# Mutations in a nanobody modelled against a 2Fe-2S ferredoxin-type domain-containing protein

Target sequence: MPAFPVLVQPSGLRFEADADSTLLAAAQAAGIKLPSSCRNGTCRACMCLMLEGEIAYRIEWPGLSRDEKEEGWILPCVAQARSPLEIQSLQAAPLEPAPPAPPRPLTGARR

Starting nanobody (the binder; both chains are numbered sequentially): QVQLQESGGGLVQAGGSLRLSCAASGSSGRIGNAGWYRQAPGKQRELVAHSLNEANIYYADSVKGRFTISRDNAKNTVYLQMNSLKPEDTAVYYCNALLVLSENLLRVYWGQGTQVTVSS

Co-folded model of the target and the binder:
């Protein structure tokens, strides 16, 4: 299966998405966090702007109006790449492990 | 099958005007968001004007007040009116547009470009 490069602006993060994966799932597999909530195309929490490329949705009725589709808004949780893509997601970031607990003093120490 | 075709470029004296057109052909979908970019020799392509919709329009600082983006939905065409042209506006101008091809298919297209030359 061909994999398509996806460039995320403005961060410059990159991942690959095959045609059978959603953009959200491909980003997560590559260690990139994109906004998400319901992950089924109805709540629009994953909305981002497509700047370049072609996508197809795996569902018949994505939760976007005609005007929103025409403006270039897409739903990565149900969108599949059909070409190399460039998307804008201001909150995209590398997935990071949970931060370590704050340091604690050694047992019995007072200062 | 679907193509964006720019027209309206050419040679013009400084202070003059040109109107660029970008028409979608191939009868697939309506033009959604659209923009005009330009690239001068040896420089990176830069955004000149972008219309997200009829109400949300962006202009680069270098062209504000001189250039106007507009559209005619009946002709499936986007325009760039360029007034008070300066030699630094000389570049190849490209249009870029998103088309909604079906309820489930979206694609961004680029035109081939049209040359604008502004002589002093």
């Amino acid at each position: 299966m061909p994999a398509f490069p996806v460039l995320v602006q403005p961060s410059g993060l990159r991942f690959e998405a095959d045609a059978d994966s959603t953009l959200l799932a491909a980003a997560q597999a590559a260690g990139i966090k994109l906004p998400s909530s319901c992950r089924n195309g109805t709540c629009r929490a994953c909305m981002c702007l497509m700047l370049e490329g072609e996508i197809a949705y795996r569902i018949e009725w994505p939760g976007l109006s005609r005007d929103e589709k025409e403006e270039g808004w897409i739903l990565p949780c149900v969108a599949q790449a059909r070409s190399p893509l460039e998307i804008q997601s201001l909150q995209a970031a590398p997935l990071e492990p949970a931060p370590p607990a704050p340091p604690r003093p050694l047992t019995g120490a007072r200062r | 099958q679907v193509q964006l075709q720019e027209s309206g470029g050419g040679l013009v004296q400084a202070g003059g005007s040109l109107r660029l057109s970008c028409a979608a052909s191939g009868s697939s979908g309506r033009i959604g968001n659209a923009g005009w970019y330009r690239q001068a020799p040896g420089k990176q392509r830069e955004l000149v004007a972008h219309s997200l919709n009829e109400a949300n329009i962006y202009y680069a600082d270098s062209v504000k007040g001189r250039f106007t983006i507009s559209r005619d939905n009946a002709k499936n065409t986007v325009y760039l009116q360029m007034n008070s042209l300066k030699p630094e506006d000389t570049a190849v101008y490209y249009c870029n547009a998103l088309l909604v091809l079906s309820e489930n298919l979206l694609r961004v297209y680029w035109g081939q470009g049209t040359q604008v030359t502004v002589s002093s």

All structures and binding effects were predicted from computer-generated interfaces, and none was measured.

## 1. N104R

Once N104R was introduced into CDR3, the nanobody became a tighter binder in the prediction. N104 had formed a backbone-to-backbone hydrogen bond with target Y57 and packed against target E60. Arginine kept both contacts and added a hydrogen bond to the Y57 backbone. Its long, positive side chain may have suited this acidic neighbourhood. The candidate became the parent.

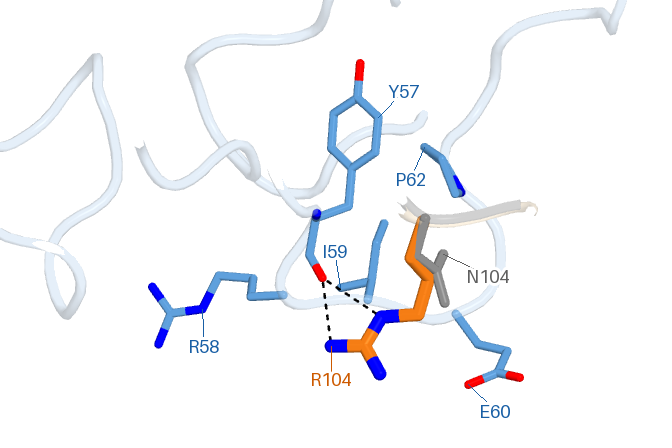
N104R near target Y57, I59 and E60, with the old side chain in gray, the new one in orange and target residues in blue. Dashes in these pictures mark polar contacts in a single prediction; the text goes by what most predictions agree on, which may be fewer bonds.

## 2. N33A, N53Q and R107L

Introduced into the parent, N33A, N53Q and R107L produced a loss in predicted binding. N33 in CDR1 and N53 in CDR2 had both hydrogen-bonded to target E71, and R107 in CDR3 had rested against target E54. The candidate could not be placed reliably on the target. Disturbing both asparagines around E71 was a plausible cause, but the mutations were not separated, and none was kept.

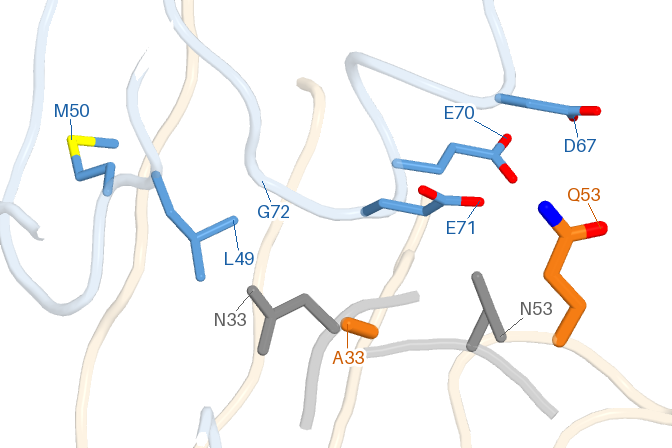
N33A and N53Q near target E70 and E71.

## 3. G29S

Here G29S raised predicted binding and was carried forward. Neither residue at this CDR1 position made steady contact with the target, so the contacts did not explain the gain. Serine is less flexible than glycine and may have steadied the loop.

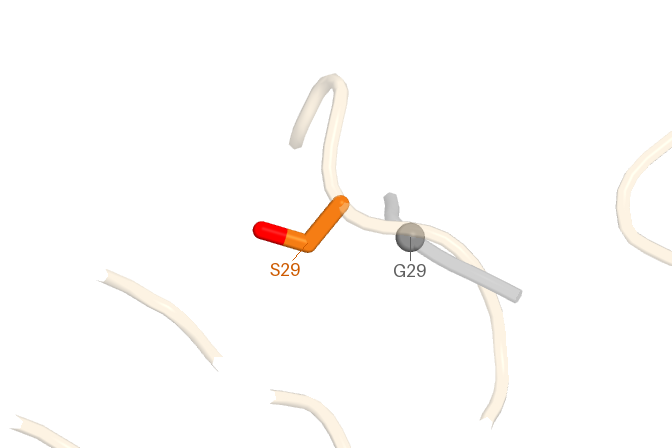
G29S, with no target residue close enough to be drawn.

## 4. G32L and N96R

With G32L and N96R in place, the binder was predicted to underperform the parent by a wide margin. G32 in CDR1 had only grazed target E70, as N96 in CDR3 had target E52. No dependable binding geometry emerged. Either larger side chain might have crowded the interface or distorted a loop, and both were discarded.

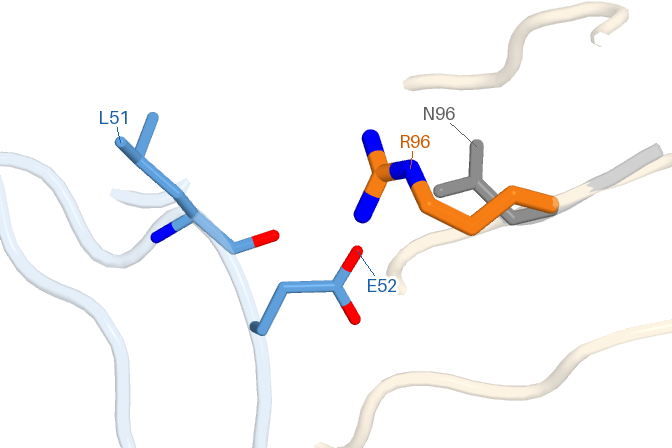
N96R near target L51 and E52, with the candidate laid onto the parent's pose.

## 5. R30G, G32Q and E103D

Predicted binding after R30G, G32Q and E103D remained comparable. In CDR1, G30 exchanged a salt bridge with target E70 for a backbone hydrogen bond and removed a positive charge from beside target R66. Q32 added hydrogen bonds to target D67 and E70. In CDR3, the shorter D103 kept its backbone hydrogen bond to target K69 but lost the salt bridge to it and the packing against target W61. Gains and losses may have cancelled, and the parent was retained.

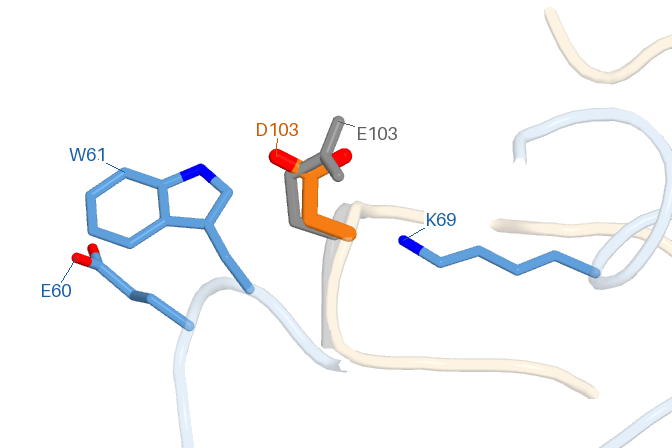
E103D near target E60, W61 and K69.

## 6. L98Q, V100Q and V108T

Once L98Q, V100Q and V108T were introduced, the nanobody was predicted to be a much weaker binder. Each made a hydrophobic CDR3 position polar. Q98 left target E70 and G72 to hydrogen-bond with the backbone of target M50 and L51. Q100 still touched target K69 but no longer E70, and T108 added a hydrogen bond to the backbone of target G53. The new bonds apparently did not repay the lost packing, and the set was dropped.

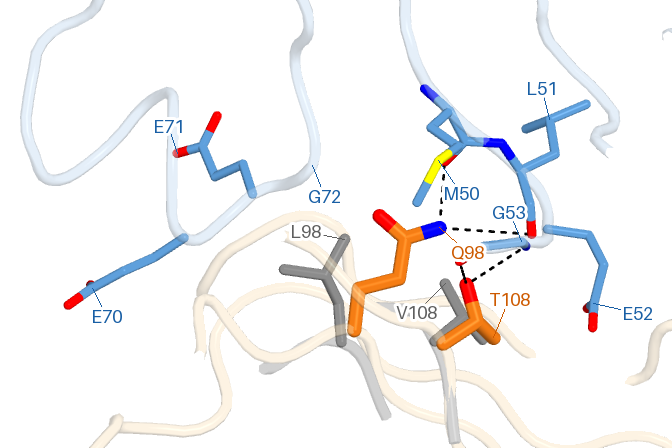
L98Q and V108T near target M50, L51, E52, G53 and E70.

## 7. N53D

Introduced into the parent, N53D produced a large loss in predicted binding. Binder N53 had packed against target E71 and hydrogen-bonded to it. Aspartate is nearly the same size, but it lacks the amide donor and placed a negative charge beside that glutamate. Repulsion and the lost bond probably explained the result, and asparagine was retained.

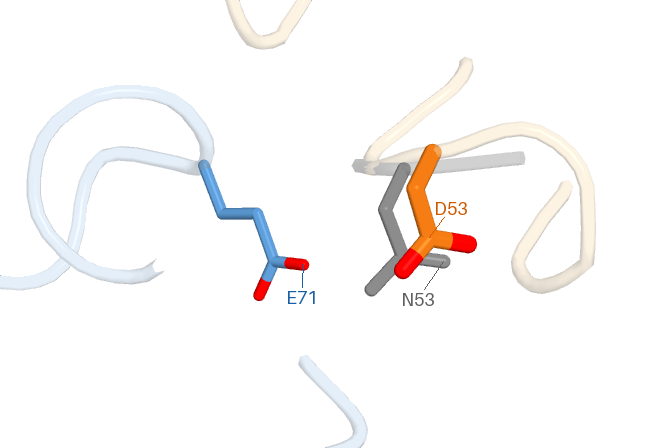
N53D beside target E71, with the parent laid onto the candidate's pose.

## 8. L98V, R104A and L106Q

Here L98V, R104A and L106Q, all in CDR3, kept predicted binding steady. V98 preserved the packing against target E70 and G72. A104 kept the backbone pairing with target Y57 but lost contact with target I59 and E60. Q106 retained the contacts of leucine with target I55 and K69, and added hydrogen bonds to Y57 and to the backbone of target K69 and W73. A gain at 106 may have offset a loss at 104. The parent was unchanged.

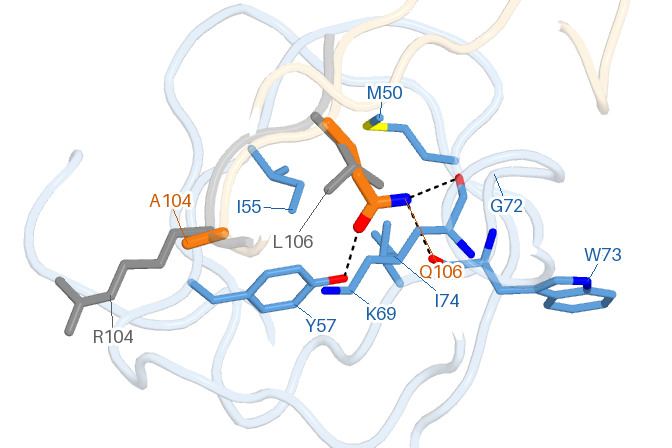
L106Q and R104A near target I55, Y57, K69 and W73.

## 9. R30Q, G32N and E103D

With R30Q, G32N and E103D in place, the binder was predicted to underperform the parent. Q30 traded the salt bridge with target E70 for a backbone hydrogen bond, and D103 again lost the target K69 salt bridge and W61 contact. N32 hydrogen-bonded to E70 but, unlike Q32 in candidate 5, not to target D67, which may have left the losses less well compensated. The mutations were not kept.

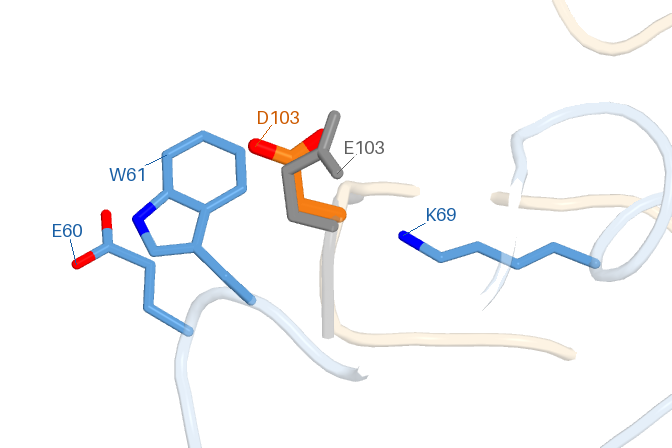
E103D beside target W61 and K69.

## 10. G32Q, L98F and V108T

Predicted binding after G32Q, L98F and V108T deteriorated. Q32 packed against target E70 without the hydrogen bonds it had made in candidate 5. F98 kept contact with target G72 but exchanged E70 for target M50, and binder N33 lost its backbone bond to E70. T108 added hydrogen bonds to target E52 and G53. The aromatic ring may have fitted poorly, although its effect was not isolated. The parent was retained.

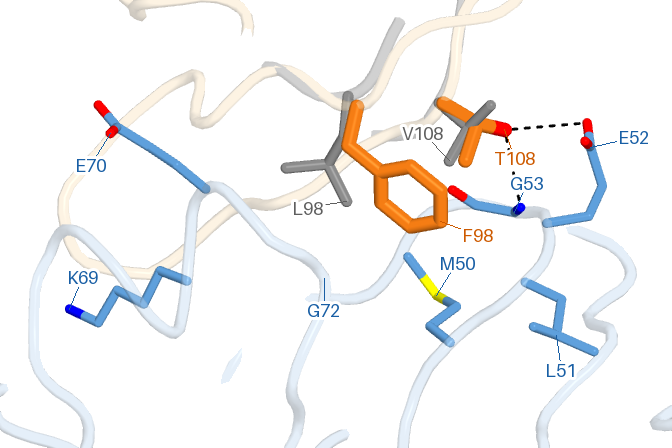
V108T and L98F near target M50, E52, G53, E70 and G72.

## 11. V100E and R107Y

Once V100E and R107Y were introduced, predicted binding became far weaker. V100 had packed against target K69 and E70, and R107 had formed a salt bridge with target E54. The modelled complex was too uncertain to assign new contacts. An acid near E70 and the loss of the charge facing E54 could each have contributed, and neither mutation was kept.

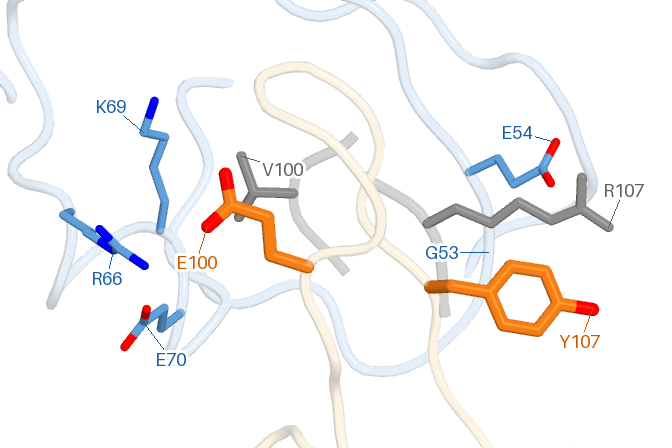
V100E and R107Y near target E54, R66, K69 and E70.

## 12. L98S

Introduced into the parent, L98S produced a loss in predicted binding. Leucine had packed against target E70 and G72, whereas serine only brushed these and their neighbours. Binder E103 also lost its salt bridge with target K69, and binder L106 shifted from K69 towards target M50 and G72. This suggested that hydrophobic bulk at 98 helped to seat the rest of CDR3. Leucine was retained.

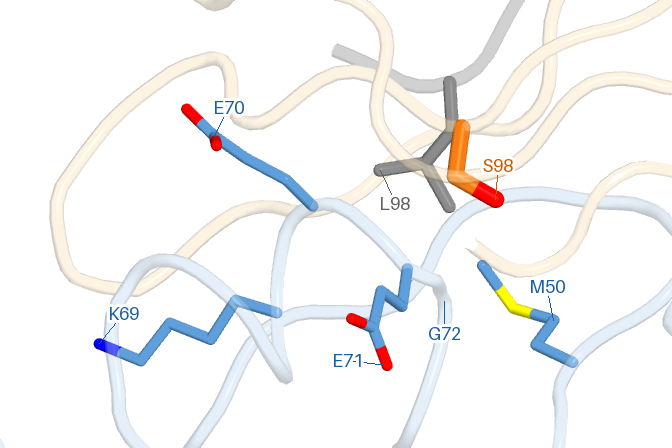
L98S near target M50, E70, E71 and G72.

## 13. R104S, L106H and R107G

Here R104S, L106H and R107G sharply lowered predicted binding. The original CDR3 residues had run alongside the target, with R104 pairing through its backbone with Y57, L106 doing so with I55, and R107 forming a salt bridge with E54. No reliable arrangement was found for the candidate. Removing two positive charges and adding a flexible glycine may have undone this pairing. The set was discarded.

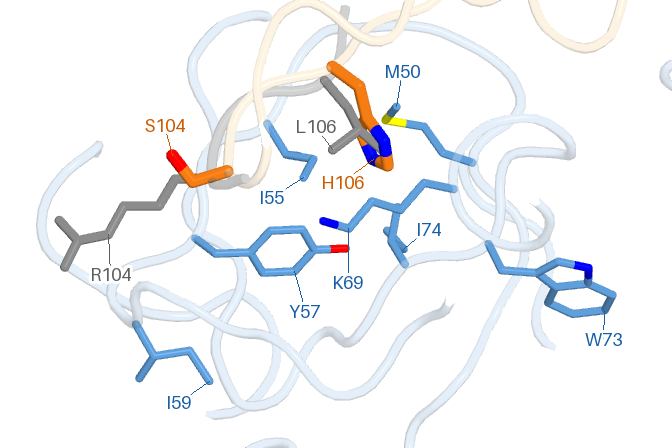
L106H and R104S near target I55, Y57, I59 and K69.

## 14. G32R

With G32R in place, the binder was predicted to match the parent. Where glycine had scarcely reached target E70, arginine packed against target E70 and E71 and formed salt bridges with target D67 and E71. Binder N33, however, lost its backbone bond to E70, which may have offset the favourable charge pairing. The parent was unchanged.

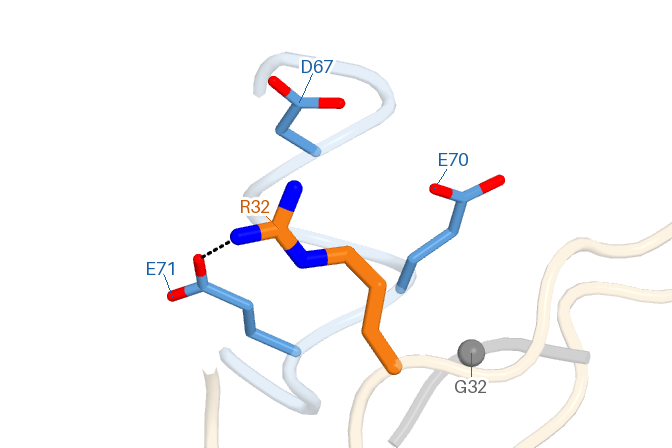
G32R near target D67, E70 and E71.

## 15. G32R and L106Q

Predicted binding after G32R and L106Q improved. R32 made the same salt bridges as in candidate 14, and binder N33 again lost its backbone bond. Q106 kept the backbone pairing with target I55 and, as in candidate 8, hydrogen-bonded to target Y57 and the backbone of target K69 and W73. Since G32R alone had been neutral, L106Q made the difference in this background, probably by satisfying polar groups that leucine could not. Both mutations were carried forward.

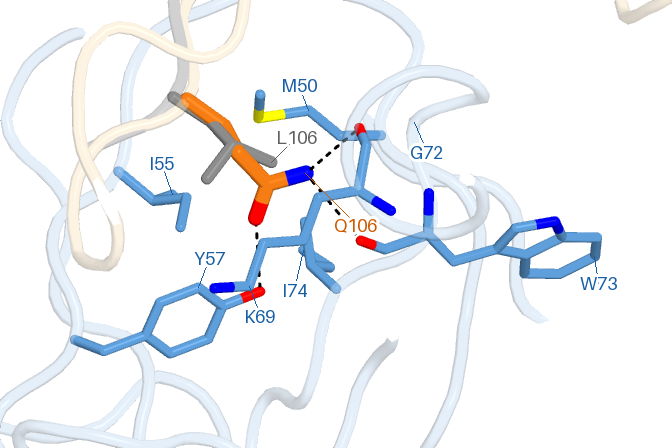
L106Q near target I55, Y57, K69 and W73.

## 16. R30A, A55G and L105I

Once R30A, A55G and L105I were introduced, the nanobody was predicted to bind more tightly. A30 gave up salt bridges with target D67 and E70 but kept its backbone hydrogen bond to E70. With binder R32 serving the same acidic patch, a second arginine may have been dispensable. Binder position 55 in CDR2 made no steady contact before or after, and the packing of CDR3 position 105 moved from target A56 to E54. The contacts did not clearly explain the gain, and all three mutations entered the parent.

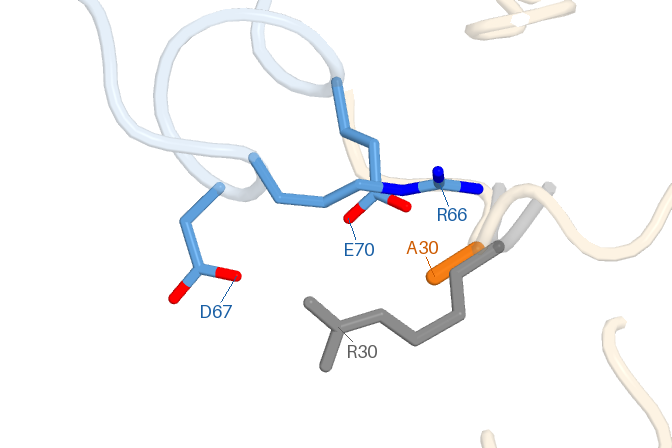
R30A near target R66, D67 and E70.

## 17. S28T and L52I

Introduced into the parent, S28T and L52I produced no net change in predicted binding. T28 in CDR1, like serine, made only glancing contact with target R66. I52 in CDR2 kept the packing against target E71 and also reached target L49, while binder N33 regained its backbone bond to target E70. These conservative exchanges seemed to be tolerated but were not kept.

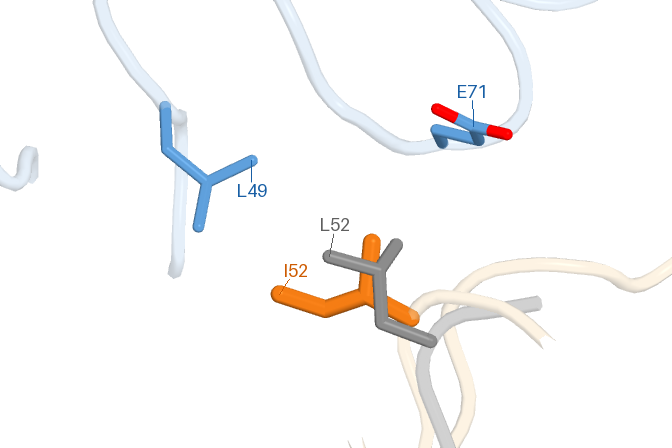
L52I near target L49 and E71.

## Final design and preferences of the target

Candidate 16 was the best design, carrying G29S, R30A, G32R, A55G, N104R, L105I and L106Q. It was predicted to bind far better than the starting nanobody, with moderate confidence in the modelled interface.

Final sequence: QVQLQESGGGLVQAGGSLRLSCAASGSSSAIRNAGWYRQAPGKQRELVAHSLNEGNIYYADSVKGRFTISRDNAKNTVYLQMNSLKPEDTAVYYCNALLVLSERIQRVYWGQGTQVTVSS

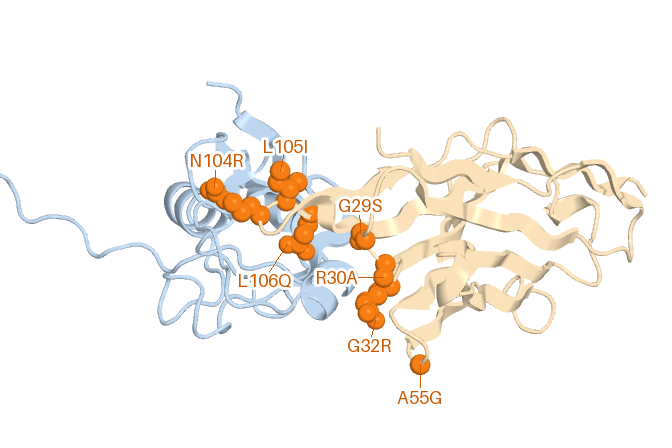
The whole final complex, with the target in pale blue, the binder in pale orange and side chains that differ from the start as orange spheres.

The predictions favoured a binder that engaged two largely acidic regions. Along target residues 52 to 60, binder positions 104, 106 and 108 paired through their backbones with target Y57, I55 and G53, while framework W110 hydrogen-bonded to target E52. Arginine was preferred to asparagine at 104. Glutamine at 106, alongside R32, was preferred to leucine and linked this stretch to the backbone of target K69 and W73. Binder R107 faced target E54, and every candidate replacing it fared worse, though always with other mutations present.

At the target helix spanning R66 to E71, the predictions favoured neutral hydrogen-bonding side chains at binder N33 and N53, aliphatic packing at 98 and 100, and a glutamate at 103 long enough to reach target K69. Binder R32 complemented the acidic residues but gave no gain alone. Serine was preferred to glycine at binder position 29, despite making no steady contact.

The clearest changes to avoid were an acid at binder position 53, beside target E71, and a small polar residue at 98. Polar replacements at 100 and added bulk at 96 or 98 were also disfavoured, but only in combinations. Extra hydrogen bonds or salt bridges did not reliably improve predicted binding when existing packing or backbone bonds were lost.